# Designing an antibody Fv against ferrous iron transport protein A

The target is ferrous iron transport protein A from Bacteroidota: MNIRSVADLTPGESGIINGFMDDALSLKLLEMGCLPGQPIKFNFAAPFGDPICVSVAGYNLSLRLDEAITISIQ

The starting Fv, with VH and VL each numbered sequentially, is: VH: QVQLVQSGAEVKKPGASVKVSCKAFGYTFTDYVMHWVRQAPGQGLEWVGWIYPENGDTNYAQKFQGRVTMTRDTSISTAYMELSRLRSDDTAVYYCARLSAEDGPHMIWGQGTMVTVSS VL: DIQMTQSPSSVSASVGDRVTIACRASESISKRLNWYQQRPGKAPQLLIYAADNLQSGVPSRFSGSGSGTDFTLTINSLQPEDFATYYCQQLWYLPLTFGGGTKLEIK

Predicted complex (target, then binder):
């Protein structure tokens, strides 16, 4: 099964959060309002390509790529 | 404040179709997925599917594939769920719902639309 | 799909009683579990989010606990307005699934 993650998004692309792959990170993201069934949009990356800026739950969030790969999208 | 207002109750005969509307207030309609959940009398909650209003993408529960169509009209911030070839076990309250992260992660529900399918 | 199993399916209790409702997930969902109260003719309303956090305005007689697969909702000193059906919901993975519900009836 090919599982897309937030790290697979390109600038301007949105995905729908499917679920999570890391327990500890999932709790941190829960506090920030990242929920399955919410859209997440890639805005831009930092000059070195990491971290990335995404929009979710009405605000912007900075994610490292190793965090972004743990968020499954549809 | 976020509010979801649904169309009124419907009485249908077996074999007909029903289209339920859900108008969104208090937020940017295209920023959030709209879920549809139903509840048969005396039964639990059953997920029907979702629509992403920004692009019209949908995802339906397997049980409803081929009978449900979800659409939206972004100009009036309204989502629709149409269920065809109705049968008596489709009798239920149909809810639209949106996920929220404000004041804890949860679903914000519409008031529900009773759909009754009877001969 | 993640299956959510609630027990008991119904319970009869008196005002002032302590009631405990269980919810089990078919796989670990961390603390991504909500409890809802549904009164007859109304949409479900949030009581507890993230397993153990009370929603604003919910009386302190309600509490939640658990992590992983086993979760509990407790109502201390049951009141007449608590007569309702209670549902758990997981927020770990789509589709967002609900427990079968627990109907609380007052004797």
């Amino acid at each position: 099964m090919n599982i897309r993650s937030v790290a697979d998004l390109t600038p301007g692309e949105s995905g729908i959060i499917n679920g999570f792959m890391d327990d500890a990170l999932s709790l941190k993201l829960l506090e920030m309002g990242c929920l399955p069934g919410q859209p997440i949009k890639f805005n831009f990356a930092a000059p070195f390509g990491d971290p990335i800026c995404v929009s979710v739950a009405g605000y912007n969030l900075s994610l490292r790529l190793d965090e972004a790969i743990t968020i499954s999208i549809q | 404040q976020v509010q979801l207002v649904q169309s009124g109750a419907e009485v249908k005969k077996p074999g007909a179709s029903v289209k339920v509307s859900c108008k969104a207030f208090g937020y940017t309609f295209t920023d959030y997925v709209m879920h549809w959940v139903r509840q048969a009398p005396g039964q639990g909650l059953e997920w029907v599917g979702w629509i992403y209003p920004e692009n019209g993408d949908t995802n339906y529960a397997q049980k409803f594939q081929g009978r449900v169509t979800m659409t939206r009209d972004t100009s009036i911030s309204t989502a629709y769920m149409e269920l065809s070839r109705l049968r008596s076990d489709d009798t239920a309250v149909y809810y639209c719902a949106r996920l929220s992260a404000e004041d804890g992660p949860h679903m914000i529900w519409g008031q529900g639309t009773m759909v009754t399918v009877s001969s | 799909d993640i299956q959510m199993t609630q027990s008991p399916s119904s319970v009869s209790a008196s005002v002032g009683d302590r009631v405990t409702i269980a919810c089990r997930a078919s796989e670990s969902i961390s603390k991504r579990l909500n409890w809802y109260q549904q009164r007859p003719g109304k949409a479900p309303q949030l009581l507890i989010y993230a397993a153990d956090n009370l929603q604003s305005g919910v009386p302190s007689r309600f509490s939640g606990s658990g992590s992983g697969t086993d979760f509990t909702l407790t109502i201390n000193s049951l009141q007449p307005e608590d007569f309702a059906t209670y549902y758990c919901q997981q927020l770990w993975y789509l589709p967002l699934t609900f427990g079968g519900g627990t109907k609380l009836e007052i004797k």

Every structure and effect described here comes from a computed prediction of the interface, not from measurement.

1. Arginine in place of VL Tyr93 is predicted to boost binding over the starting design. Both side chains rest against target Asn18 and Gly19, but arginine gives up the tyrosine's hydrogen bonds to target Asn18 and Ser72. The benefit may arise elsewhere: VH His35 gains a hydrogen bond to the backbone of target Gly37, while VL Ala50 and Leu91 meet target Leu30 and Leu35, respectively. This variant becomes the template, the design on which further substitutions are made.

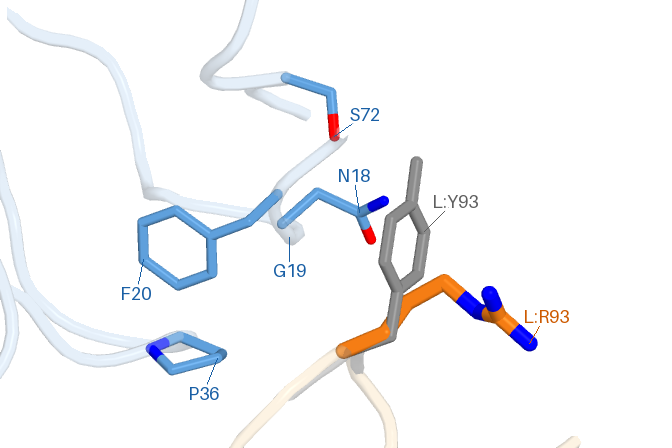
Arginine (orange) in place of VL Tyr93 (gray), with target Asn18, Gly19, Phe20, Pro36 and Ser72 in blue. Only one of the repeated predictions is pictured each time, with dashes for its possible hydrogen bonds; some don't hold up in repeat predictions, and the text doesn't count them.

2. Arginine in place of VL Ser28 leaves predicted binding about the same. The serine only grazes target Asp23, whereas arginine forms a salt bridge with it. VH Asn59 meanwhile loses its hydrogen bond to target Gln74, which may offset the new charge pair. The template keeps its serine.

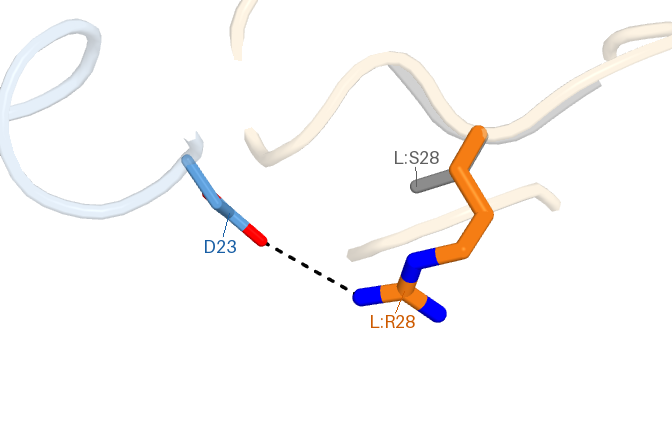
Arginine in place of VL Ser28, beside target Asp23.

3. Aspartate in place of VH Ser100, with asparagine in place of VL Arg93, gives a predicted loss. VH residue 100 remains marginally in touch with target Leu35, but the shorter asparagine only skims target Asn18 and Gly19, where arginine lies snugly. Poorer packing is a plausible cause, although either substitution could be responsible. Neither is kept.

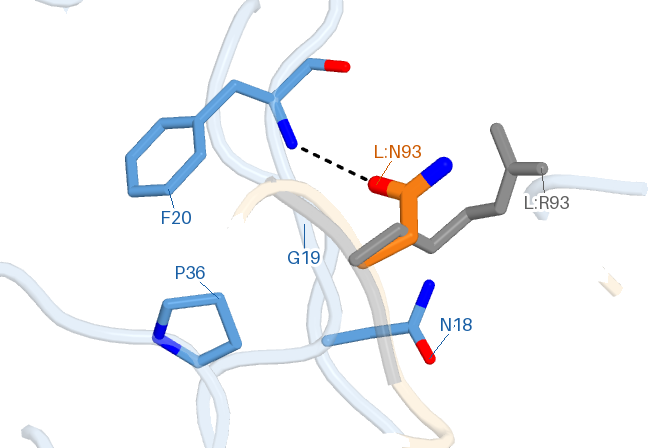
Asparagine in place of VL Arg93, with target Asn18, Gly19, Phe20 and Pro36.

4. Glutamate in place of VH Asn59 and methionine in place of VH Ser100 are together computed to be unfavorable. Glutamate preserves the hydrogen bond to target Gln74, and methionine makes no more of target Leu35 than serine does. The cost may be indirect, since VH His35 and Trp50 lose hydrogen bonds to target Gly37 and Gln74, and VH Ala101 leaves target Gly33. The template stands.

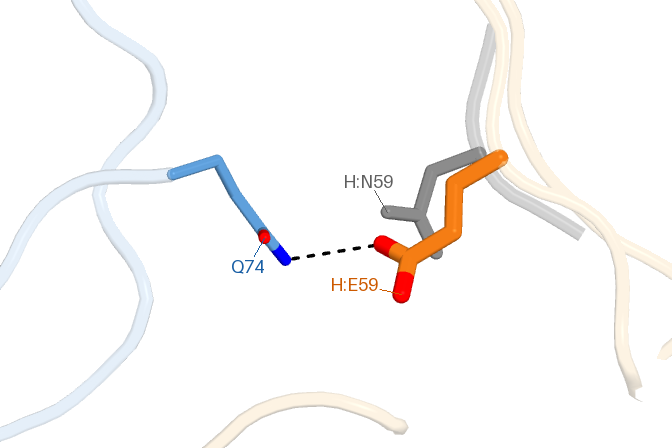
Glutamate in place of VH Asn59, beside target Gln74.

5. Tryptophan in place of VH Pro105, with histidine in place of VL Trp92, is predicted to diminish binding greatly. In the template, the proline sits against target Leu30 and Leu35, while VL Trp92 covers target Phe20, Asp23 and Ser26. The variant cannot be placed reliably on the target, so crowding at the first site and lost nonpolar surface at the second are only conjectures. The pair is discarded.

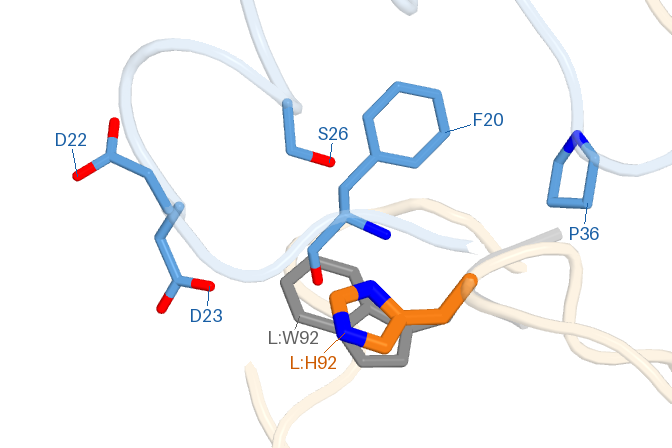
Histidine in place of VL Trp92, with target Phe20, Asp23 and Ser26.

6. With lysine in place of VL Arg32, the computed effect is neutral. Lysine retains the contacts with target Phe20, Ser26 and Leu30, including a hydrogen bond to Ser26, but lacks arginine's bonds to the target backbone at Ser26 and Cys34. Those bonds appear dispensable, though a new contact between VH Tyr32 and target Ala57 may compensate. The template is unchanged.

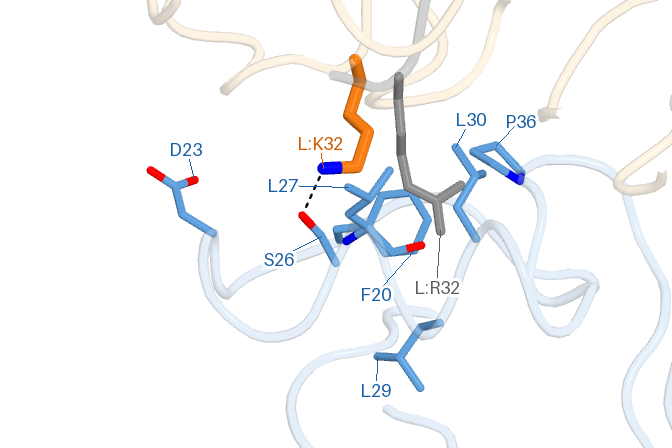
Lysine in place of VL Arg32, near target Phe20, Ser26 and Leu30.

7. Phenylalanine in place of VH Asp31 and methionine in place of VH Leu99 bring a large predicted loss. The aspartate hardly engages the target, and phenylalanine adds contacts with target Ala57 and Gly58. Methionine, however, holds only target Leu35, where the branched leucine also reaches Gly37 and Gln38. Leucine's fit may matter more than the added aromatic contact, but this round does not separate them. Both substitutions are dropped.

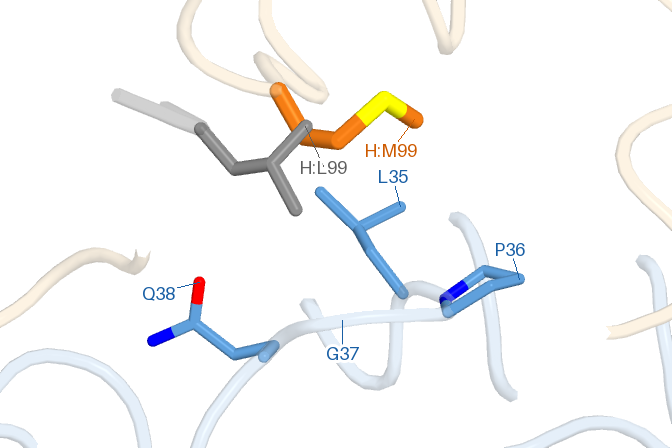
Methionine in place of VH Leu99, with target Leu35 through Gln38.

8. Arginine in place of VH Leu99, combined with aspartate in place of VL Leu94, is computed to be strongly unfavorable. The two leucines flank target Gly37, the VH one also touching target Leu35 and Gln38, the VL one target Asn18, Pro36 and Gln74. Burying a charge here could be costly, but no dependable arrangement of the complex emerges to show which substitution is at fault. The template stays.

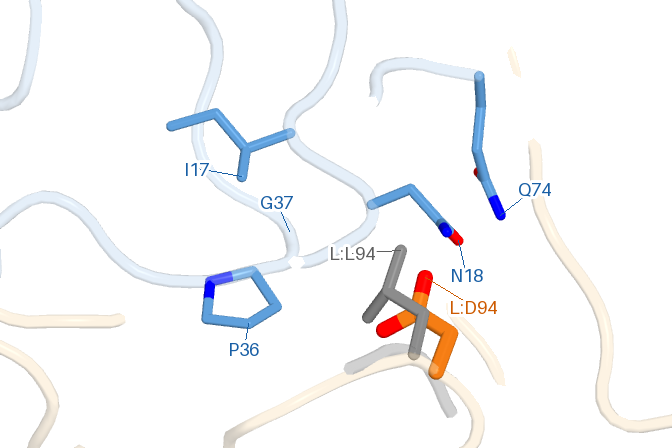
Aspartate in place of VL Leu94, overlaid on the template's pose, with target Asn18, Pro36, Gly37 and Gln74.

9. Asparagine in place of VH Ser100 and isoleucine in place of VH Pro105 are predicted to diminish binding sharply. Isoleucine still meets target Leu30 and Leu35, asparagine has no lasting contact, and VH His35 loses its bond to target Gly37. These modest changes hardly explain so large an effect; perhaps proline's rigid ring helps to shape CDR-H3. Neither substitution is retained.

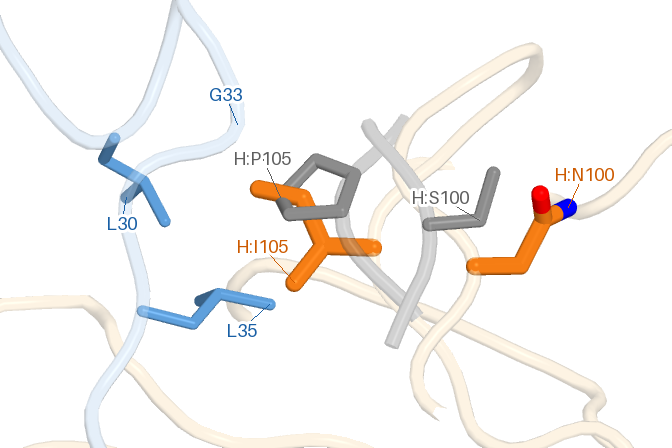
Isoleucine and asparagine in place of VH Pro105 and Ser100, with target Leu30, Gly33 and Leu35.

10. Glycine in place of VH Ser100 produces a predicted loss. Like serine, glycine only brushes the target, yet neighboring VH Leu99 loses contact with target Gly37 and Gln38, and the VH His35 hydrogen bond disappears. Glycine's flexibility may loosen the loop, suggesting that a residue can matter by positioning its neighbors. Serine remains in the template.

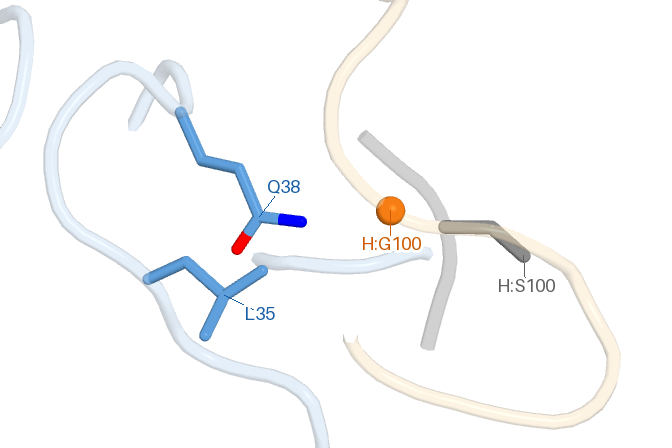
Glycine in place of VH Ser100, near target Leu35 and Gln38.

11. Isoleucine in place of VH Val33 is computed to be unfavorable. Larger by one carbon, it keeps valine's contact with target Ile16 and adds one with Gly37. However, VH His35 no longer bonds to that glycine, and VL Leu91 parts from target Leu35, so the extra bulk may disturb a close fit. Valine is kept.

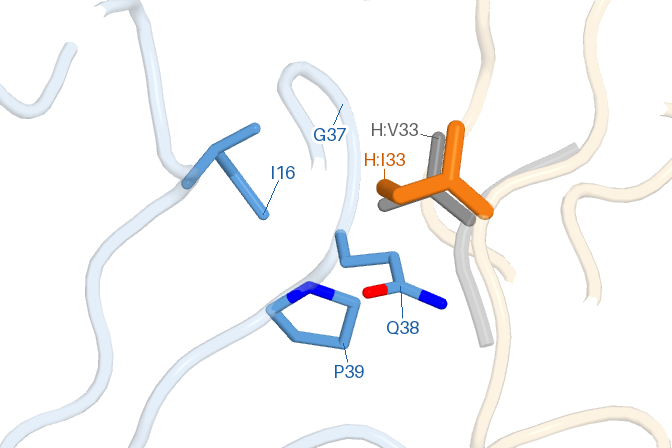
Isoleucine in place of VH Val33, with target Ile16, Gly37, Gln38 and Pro39.

12. Tryptophan in place of VH Tyr52, with phenylalanine in place of VL Ala50, makes little difference to predicted binding. Tryptophan covers target Ile16 and Pro39 as tyrosine does, and phenylalanine extends alanine's contact with target Leu30 to Leu27 and Leu35. The added nonpolar contact may be balanced by the hydrogen bonds lost from VH His35, Trp50 and Asn59. The pair is not adopted.

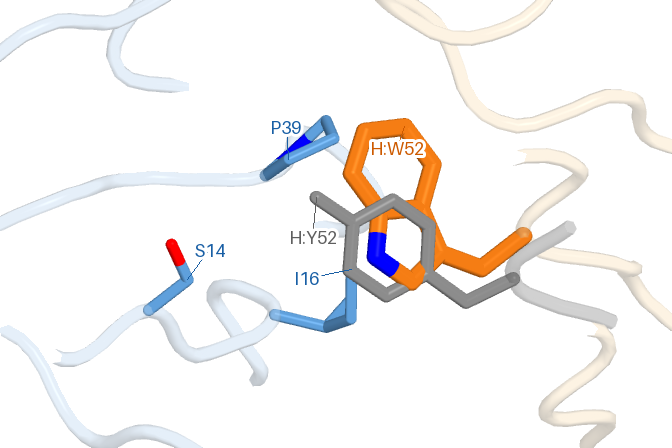
Tryptophan in place of VH Tyr52, with target Ser14, Ile16 and Pro39.

13. Tyrosine in place of VH Ser100 and lysine in place of VL Trp92 are predicted to diminish binding. Tyrosine finds no stable partner. Lysine preserves the main-chain hydrogen bond with target Phe20 but loses the indole's packing against target Phe20, Asp23 and Ser26. A slender, charged chain probably replaces a broad ring poorly, though the tyrosine may share the blame. Both are set aside.

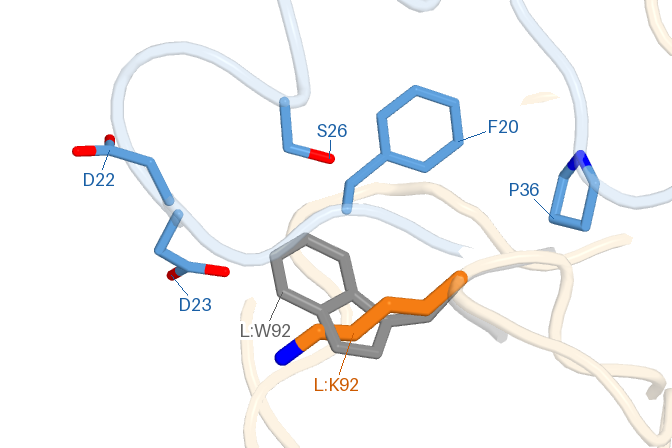
Lysine in place of VL Trp92, near target Phe20, Asp23 and Ser26.

14. Valine in place of VL Arg32, with aspartate in place of VL Leu94, yields a predicted gain. Valine keeps only arginine's contact with target Leu30. Aspartate retains leucine's main-chain bond to target Asn18 and its contacts with Asn18, Pro36 and Gly37, and now hydrogen-bonds to target Gln74, which VH Trp50 and Asn59 release. VH Tyr32 also gains bonds to the target backbone at Ala57 and Gly58. The credit cannot be divided, but aspartate's acceptance here points to VH Arg99 as the likelier problem in round 8. Both substitutions enter the template.

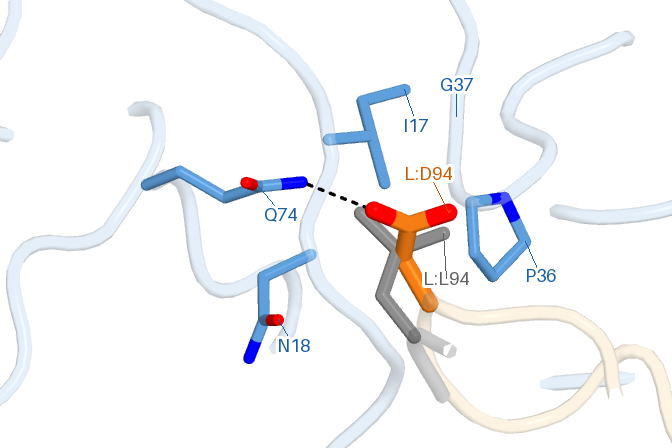
Aspartate in place of VL Leu94, with target Asn18, Pro36, Gly37 and Gln74.

15. Valine in place of VL Arg93 is computed to be roughly neutral. It lies against target Asn18 and Gly19 just as arginine does, suggesting that a positive charge is unnecessary here. VH His35 loses its bond to target Gly37 without evident cost, so that bond alone is a poor guide to outcomes. Arginine stays.

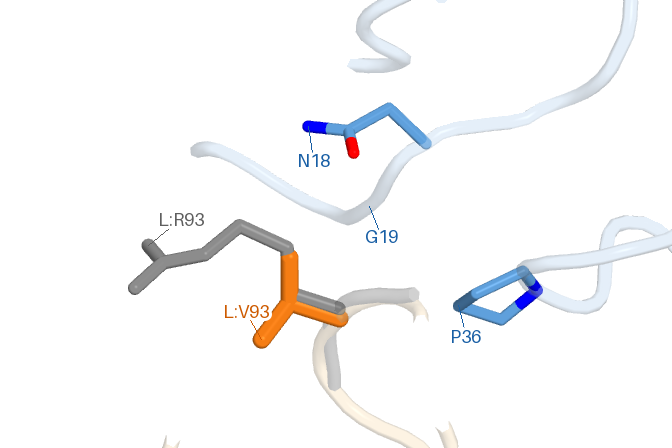
Valine in place of VL Arg93, near target Asn18, Gly19 and Pro36.

16. Asparagine in place of VH His106 and leucine in place of VL Val32 are predicted to boost binding greatly. Where valine reaches only target Leu30, leucine spans Phe20, Ser26, Leu27 and Leu30, and nearby VL Ser30 gains hydrogen bonds to target Asp23 and Ser26. Asparagine just reaches target Leu35, whereas histidine has no consistent contact. Filling the largely hydrophobic patch seems the main benefit, although an effect of asparagine on CDR-H3 cannot be excluded. Both are carried forward.

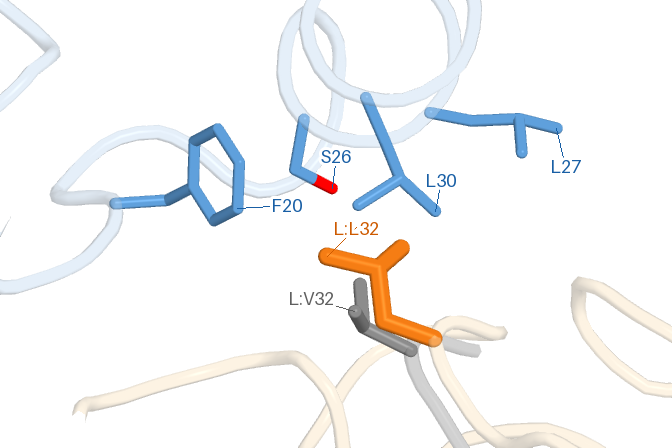
Leucine in place of VL Val32, with target Phe20, Ser26, Leu27 and Leu30.

17. Alanine in place of VH Tyr52, with aspartate in place of VL Ser30, results in a large predicted loss. Alanine forfeits nearly all of the ring's contact with target Ile16 and Pro39. Aspartate still bonds to target Ser26, but exchanges serine's hydrogen bond to target Asp23 for a close approach of two negative charges. Lost packing and repulsion may both contribute, and the template is retained.

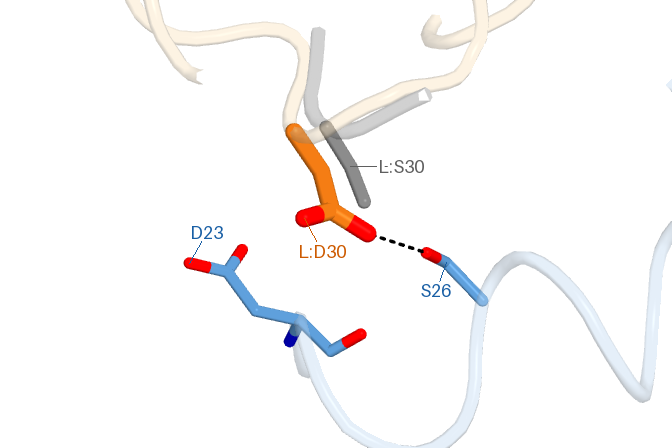
Aspartate in place of VL Ser30, beside target Asp23 and Ser26.

The best design overall is the template from round 16: VH: QVQLVQSGAEVKKPGASVKVSCKAFGYTFTDYVMHWVRQAPGQGLEWVGWIYPENGDTNYAQKFQGRVTMTRDTSISTAYMELSRLRSDDTAVYYCARLSAEDGPNMIWGQGTMVTVSS VL: DIQMTQSPSSVSASVGDRVTIACRASESISKLLNWYQQRPGKAPQLLIYAADNLQSGVPSRFSGSGSGTDFTLTINSLQPEDFATYYCQQLWRDPLTFGGGTKLEIK

It differs from the start by VH Asn106 and VL Leu32, Arg93 and Asp94. Together these give a large predicted gain in binding, with a confidently modelled interface.

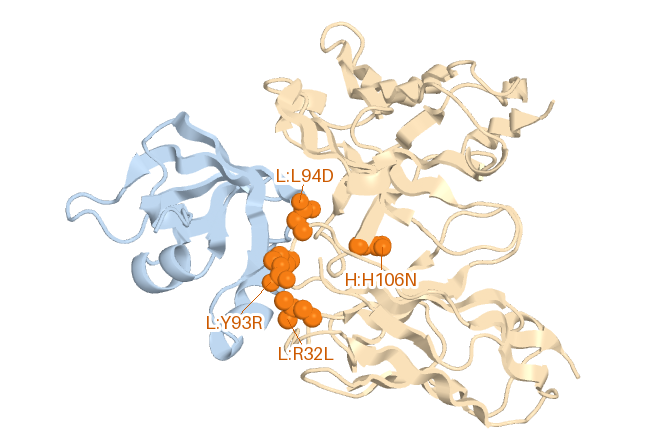
The whole final complex, with the target pale blue, the Fv pale orange and side chains that differ from the start as orange spheres.

Against this target, the predictions favor nonpolar cover for target Phe20, Leu27, Leu30 and Leu35. This comes from leucine at VL 32, a broad aromatic ring at VL 92, leucine at VH 99 and proline at VH 105. Around target Ile16 and Pro39, they favor compact valine at VH 33 beside the rings of VH Trp50 and Tyr52, with tryptophan apparently also tolerated at VH 52.

Among polar contacts, the favored design has a small, neutral hydrogen-bonding residue at VL 30 facing target Asp23 and Ser26, and aspartate at VL 94 facing target Gln74. The main chain at VL 92 and 94 pairs with target Phe20 and Asn18, and between them either arginine or valine serves at VL 93.

The predictions argue against enlarging VH Val33 or replacing VH Ser100, despite the serine's scant contact. On the less certain evidence of paired substitutions, they also disfavor changing VH Leu99 or Pro105, reducing the aromatic surface at VH 52 or VL 92, and placing a negative charge beside target Asp23.